The target was an HMA domain-containing protein from Verrucomicrobiota, possibly just one domain of it.

Target sequence: MIEIEIYAAGVRNLEKILELDHELEAVPGLRYKVDSNHDIVYLDFDEPTLRIQEIRSIFRKIGLDPRVVGAVPDELNPKSKTQPLHLPS

Starting nanobody, numbered sequentially along the chain: QVQLVESGGALVQPGGSLRLSCAASGFTFSNSITRWYRQAPGKEREWVAAILSPGNPTTYEDSVKGRFTISRDDARNTVYLQMNSLKPEDTAVYYCAAIEFESVGGIILDSPNLHWGQGTQVTVSS

The two are predicted to dock like this:
């Protein structure tokens, strides 16, 4: 289970929620929640079906400026040249 | 338990109008996103329009914007797609699909919980 939290000013606007839903509706194994009080989107993947750059592009496509809250999970950023191995924990 | 049933598909001439209906049982549209999709023979299914309840914001695919209108009737528990200025390229089977969400703590959109209708045929031919 892979979780990421995105702050995007304006995402709680209902038209933006609807536009976001359109972009995410075809992604298998993705659950998402919009915190309508804080402009935060929580994404929860069964598997890393999107890369972080694809996630950012989705928000930018609908006119928002995405900011990851905390660290990007390694599973969404597989091009890290200096990381040796993913360790289960 | 949840059923969505589309109706209103027909053969129409170019420039004509149709209204499609999506009626629900076992589910209400009041806390949902409802989408219309279409699929022409030999093509992939494409998204057409969507409406979010509550508040009723709508969004449309660019090629139908200004011609199609999605709306909701709570009394009939039905979502409509009004299609005007129909063109031959609008020929397809039209499907409604809906996802319910929980209102506690925000809007939760979970794509595995999408419910689909069986489709209604729209044919636009001169």
């Amino acid at each position: 289970m892979i979780e990421i939290e995105i702050y995007a000013a304006g995402v709680r606007n209902l038209e933006k929620i609807l536009e976001l839903d359109h972009e995410l509706e075809a992604v298998p194994g993705l659950r998402y929640k919009v915190d309508s009080n804080h402009d935060i989107v929580y994404l929860d993947f069964d598997e890393p079906t999107l890369r972080i750059q694809e996630i950012r592009s989705i928000f930018r496509k609908i006119g928002l400026d995405p900011r990851v809250v905390g660290a990007v999970p390694d599973e969404l950023n597989p091009k890290s040249k200096t990381q040796p191995l993913h360790l289960p924990s | 338990q949840v059923q969505l049933v589309e109706s209103g598909g027909a053969l129409v001439q170019p420039g004509g109008s149709l209204r499609l209906s999506c009626a629900a049982s076992g589910f209400t549209f009041s806390n949902s996103i409802t989408r219309w999709y279409r699929q022409a023979p030999g093509k992939e299914r494409e998204w057409v329009a969507a409406i979010l309840s509550p508040g009723n914001p709508t969004t449309y695919e660019d090629s139908v914007k200004g011609r199609f209108t999605i709306s909701r009737d709570d009394a009939r528990n039905t979502v409509y797609l009004q299609m005007n200025s129909l063109k031959p390229e609008d020929t397809a089977v039209y499907y409604c699909a809906a996802i319910e969400f929980e209102s506690v703590g925000g809007i939760i959109l979970d794509s595995p919980n999408l419910h689909w209708g069986q489709g209604t045929q729209v044919t636009v031919s001169s």

All structures and binding effects here were computed, not measured.

The first variant was R35→N in CDR1 of the binder, where the arginine formed salt bridges with D21 and E25 on a target helix. Its predicted affinity was far lower than that of the starting design, which remained the running best. The variant could not be placed reliably on the target. Asparagine is short and neutral, so it probably could neither reach the two carboxylates nor offset their charge.

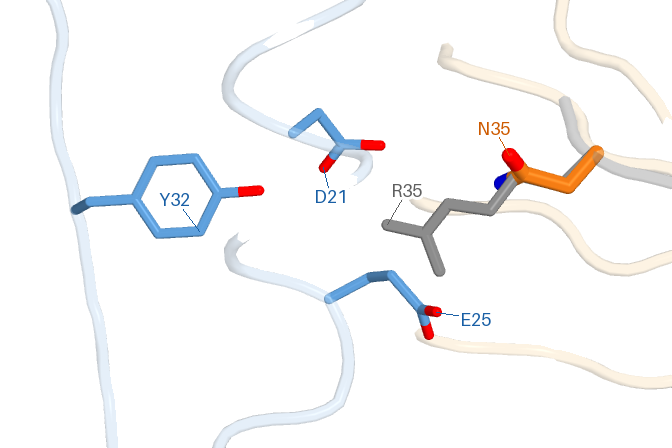
R35→N laid onto the earlier pose, with the old side chain in gray, the new one in orange and target D21, E25 and Y32 in blue. These views use one predicted model apiece and draw its polar contacts as dashes; the text follows the consensus of the predictions, so the two can differ.

P57→I replaced a CDR2 proline that rested against target L14 and E15. The computed effect on binding was roughly neutral, and the proline stayed. Isoleucine kept both neighbors and reached target L18, while CDR3 picked up contacts with target R31, Y32 and V34. Why these additions brought no clear benefit was not evident.

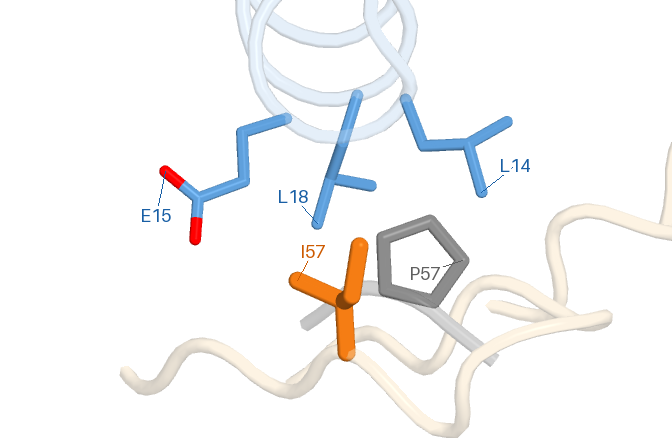
P57→I with target L14, E15 and L18.

I107→Y changed a CDR3 residue whose backbone was hydrogen-bonded to that of V34, in a target strand. The predicted consequence was largely preserved binding, and the substitution was not kept. Tyrosine lay against target I17 but no longer made the backbone bond, so one interaction may simply have been traded for another.

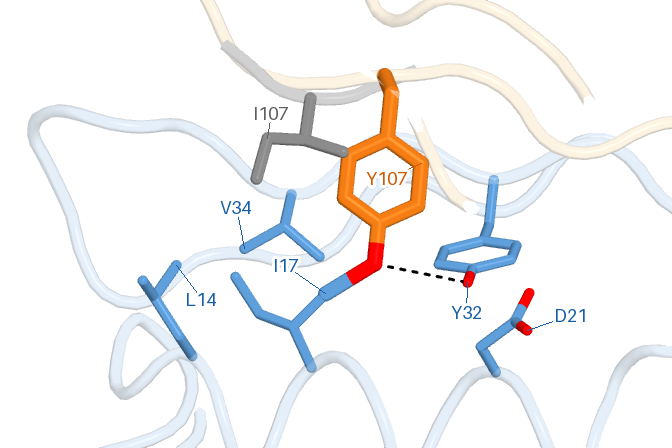
I107→Y with target L14, I17, D21, Y32 and V34.

L52→D/L109→F altered two binder leucines. L52 in CDR2 sat against target L14, I17 and L18, while L109 in CDR3 touched target D21 and Y32 and paired with the Y32 backbone. Binding-wise, the variant was predicted to be severely impaired, and it was dropped. No dependable bound structure emerged. A carboxylate facing a hydrophobic patch was a plausible cause, though the bulkier phenylalanine could also have contributed.

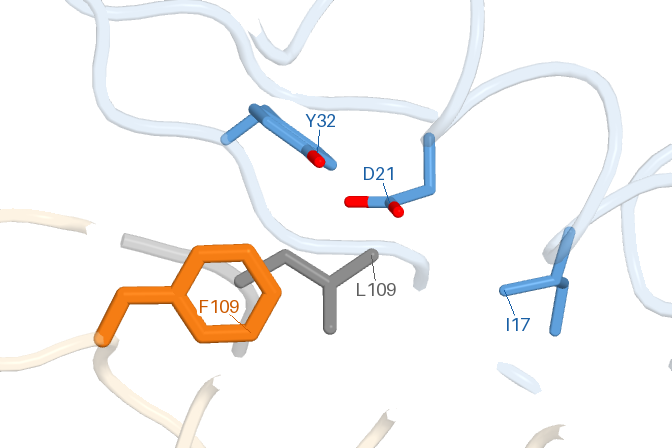
L109→F laid onto the earlier pose, with target I17, D21 and Y32.

T59→L replaced a CDR2 threonine that contacted target L18. Against the running best, modelled binding came out better, and this variant took its place. Leucine kept the L18 contact and extended to target E19 and H22. Its longer, nonpolar side chain probably covered more of the helix face, since even glutamate and histidine offer carbon surface to lean on.

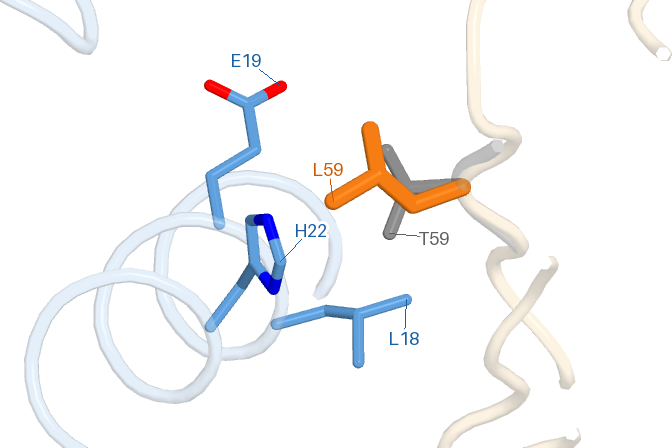
T59→L with target L18, E19 and H22.

On that background came V104→P/G105→S in CDR3. The valine had no consistent target contact, and the glycine only grazed target K33, V34 and D35. Predicted affinity was higher, so the pair joined the running best. The backbone of P104 hydrogen-bonded to target S36, S105 stayed in marginal contact, and binder Y37 settled against target E25. Both substitutions restrict backbone freedom and may have steadied the loop, but neither was tested alone.

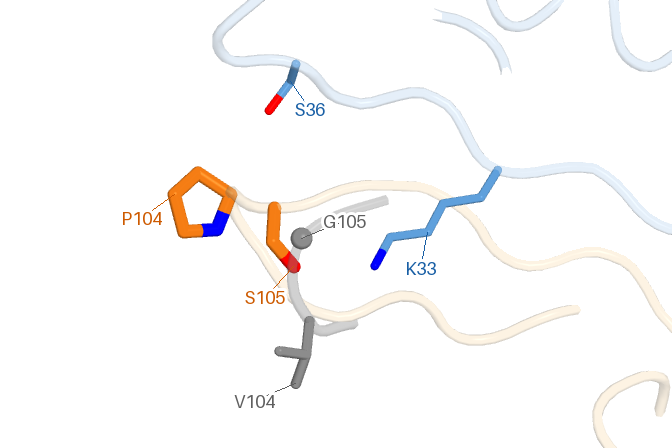
V104→P/G105→S with target K33 and S36.

A50→G removed the methyl group from a CDR2 residue that by then only brushed target L18. The effect on predicted binding was about neutral, and alanine was retained. Glycine made the same faint contact, suggesting that the methyl group contributed little.

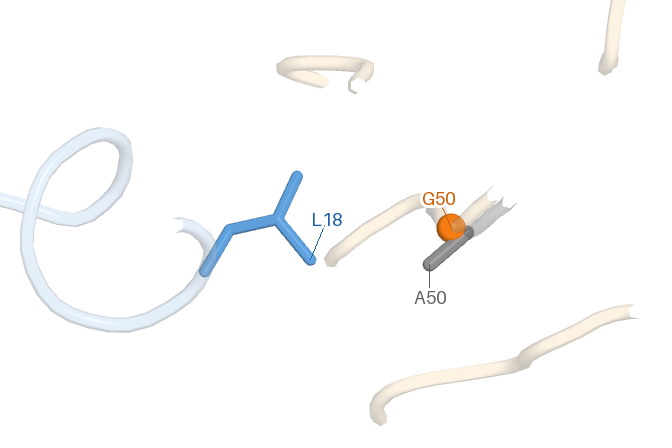
A50→G with target L18.

L52→D/G106→N changed the binder leucine covering target L14, I17 and L18, along with a CDR3 glycine that skimmed target K33, V34 and S36. The computed consequence was greatly weakened binding, and neither substitution was kept. The complex could not be modelled with confidence. Aspartate at 52 was again a suspect, as burying a charge costs it its hydration, but an effect of losing the flexible glycine could not be excluded.

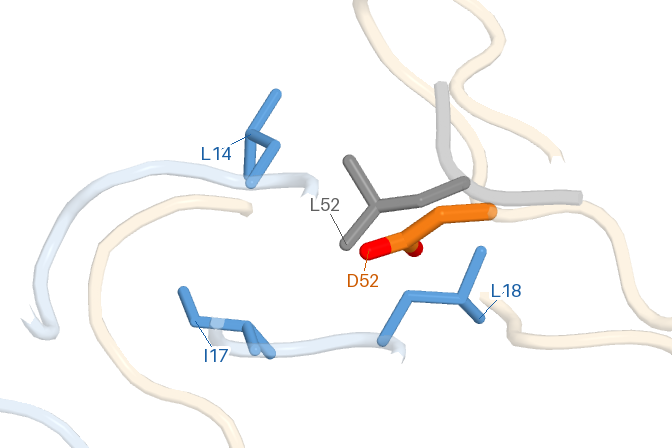
L52→D with target L14, I17 and L18.

L52→E was a single substitution of the same leucine, opposite target L14, I17 and L18. In terms of predicted binding, this variant was badly impaired and was discarded. It had no convincing placement on the target. Here position 52 alone was responsible, most likely because a charged group could not replace leucine against these aliphatic side chains. The nearby target E15 and E19 may have added repulsion.

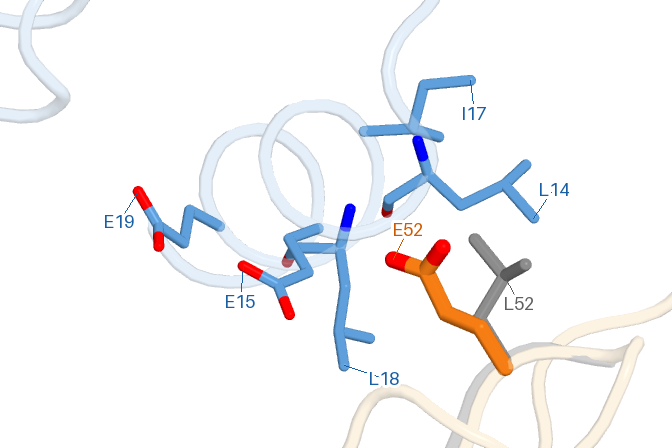
L52→E laid onto the earlier pose, with target L14, E15, I17, L18 and E19.

S105→T added a methyl group to the CDR3 serine at the fringe of target K33, V34, D35 and S36. Set beside the running best, it was computed to bind about equally well, so serine stayed. Threonine made only glancing contact with target V34, D35 and S36, and the position was probably too peripheral for such a modest change to matter.

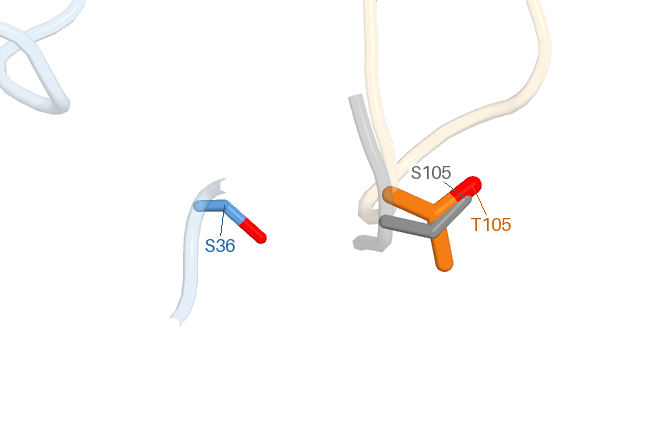
S105→T with target S36.

L59→T restored the original binder residue where leucine now lay against target L18 and H22. Predicted affinity was far lower than that of the running best, and leucine was kept. Threonine touched only L18, which supported the idea that reaching along the helix to H22 mattered. The contacts did not explain why this loss was larger than the earlier gain.

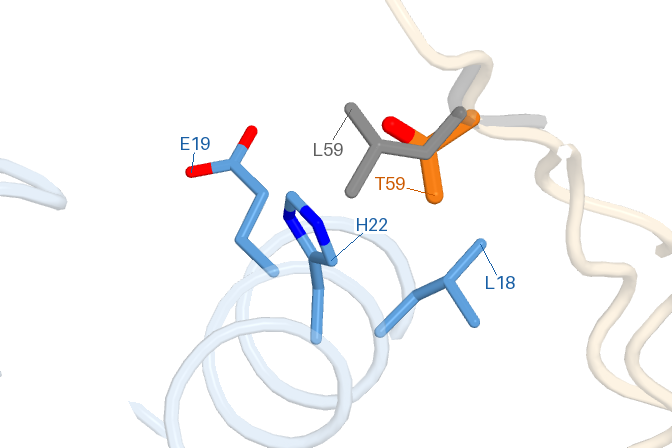
L59→T with target L18, E19 and H22.

A50→M/I107→W enlarged two binder residues. A50 scarcely reached target L18, while I107 leaned on target I17 and shared a backbone hydrogen bond with target V34. The modelled effect on binding was strongly detrimental, and the pair was dropped. Methionine contacted target L18, D21 and H22, tryptophan lay against target R31, Y32, K33 and D44, and binder L109 reached target E25. However, position 107 lost both of its earlier interactions. The added bulk may have disturbed the fit despite the new contacts, though the blame could not be assigned to either substitution.

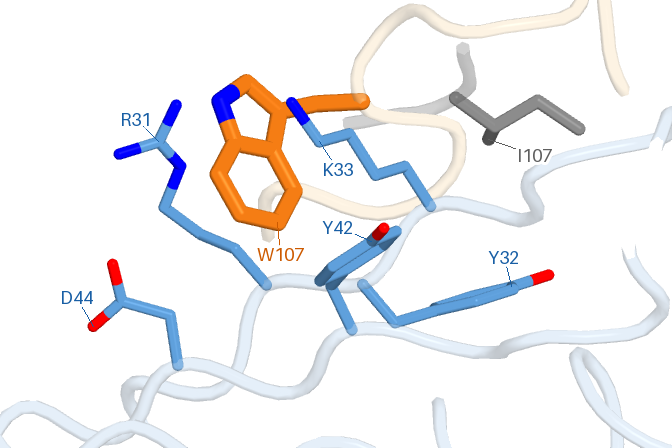
I107→W with the old binder laid onto the new pose, showing target R31, Y32, K33, Y42 and D44.

T58→I changed a CDR2 residue in slight contact with target L18. The expected consequence was essentially preserved binding, and the running best stood. Isoleucine engaged L18 no more closely, so its extra hydrophobic surface probably went unused. Binder L59 also lost its contact with target H22 without an evident penalty, a hint that this contact was not the whole reason for leucine's advantage.

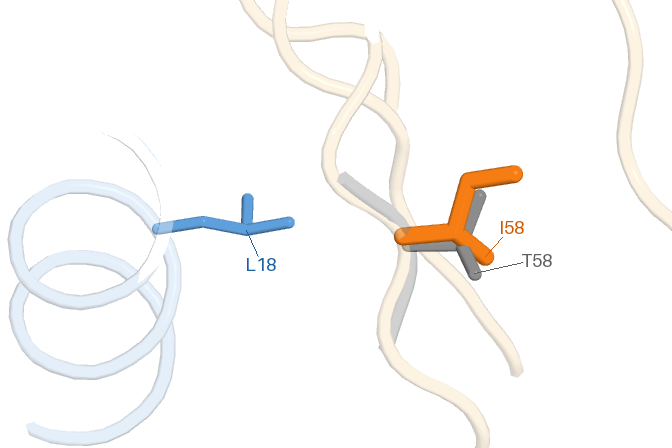
T58→I with target L18.

R35→N/P104→Q replaced the arginine that was salt-bridged to target D21 and the proline whose backbone bonded to target S36. Binding-wise, the prediction was a heavily impaired variant, and it was not carried forward. No trustworthy bound arrangement was found. R35→N had done comparable damage alone and could have accounted for this, leaving the effect of the glutamine unknown.

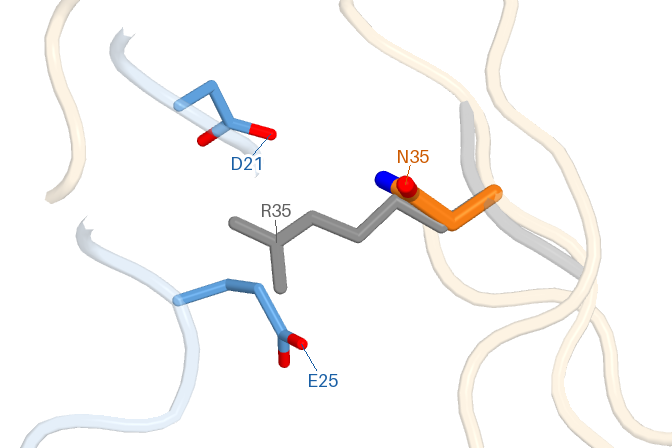
R35→N laid onto the earlier pose, with target D21 and E25.

L52→Y/T58→W put aromatic residues into CDR2, where the leucine met target L14, I17 and L18 and the threonine just skirted L18. Relative to the running best, computed binding was far worse, and both were rejected. The binding geometry was left uncertain. Tyrosine may have been too large or too polar for the leucine's site, or tryptophan may have distorted the loop; the variant could not distinguish these.

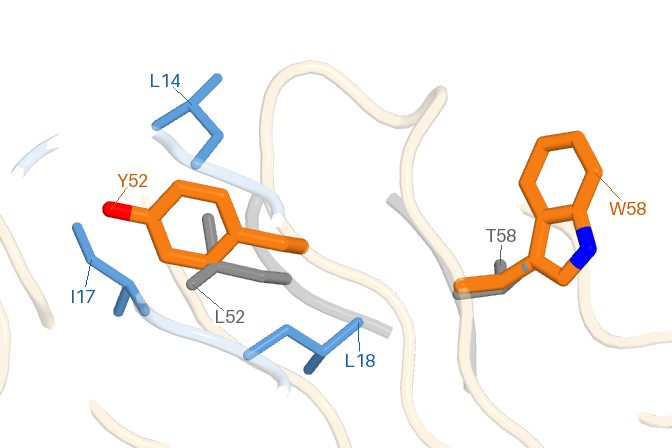
L52→Y/T58→W with target L14, I17 and L18.

P112→W replaced a CDR3 proline that had no lasting contact with the target. Predicted affinity was higher, making this the running best. Tryptophan lay against target R31, and the binder shifted its pose. Binder R35 gained a hydrogen bond to target Y32, while binder L109 and D110 reached target V34 and K33, respectively. An indole ring suits arginine through stacking and cation–π attraction, which may explain the gain, though removing the proline could also have let the loop seat better.

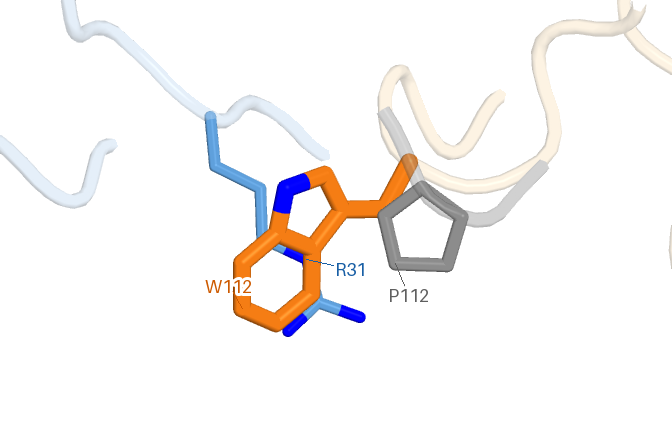
P112→W with the old binder laid onto the new pose, showing target R31.

That variant was the overall best, carrying T59→L/V104→P/G105→S/P112→W. It was predicted to bind far better than the starting design, and its interface was modelled with confidence.

Final sequence: QVQLVESGGALVQPGGSLRLSCAASGFTFSNSITRWYRQAPGKEREWVAAILSPGNPTLYEDSVKGRFTISRDDARNTVYLQMNSLKPEDTAVYYCAAIEFESPSGIILDSWNLHWGQGTQVTVSS

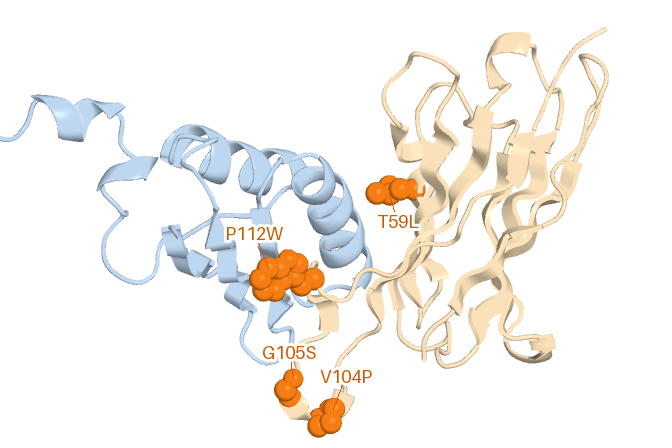
The whole final complex, with the target in pale blue, the binder in pale orange and the side chains that differ from the start as orange spheres.

Taken together, the predictions favored a binder that held both the target's helix and its nearby strand. On the helix, target L14, I17 and L18 called for medium-sized nonpolar side chains: leucine at binder 52, proline or isoleucine at 57, and leucine rather than threonine at 59. The acidic target D21 and E25 favored arginine at binder 35. Aromatic framework residues completed that side, with Y37 hydrogen-bonded to target E25 and W47 against target H22 and E25, although neither was varied.

Along the strand and its adjoining loop, the best model paired the CDR3 backbone at G106, I108, L109 and S111 with target Y32, V34 and S36. Target R31 was met by an acid at binder 110 and an aromatic ring at 112. Proline at 104 and serine at 105 were favored as a pair, although the P104 hydrogen bond was absent from the final pose.

The predictions argued against a short neutral residue at binder 35, a negative charge at 52, and the bulky pairs tried at 50/107 and 52/58. Modest changes at the marginal positions 50, 58 and 105 made little difference, and extra contacts alone were no guarantee of better predicted binding.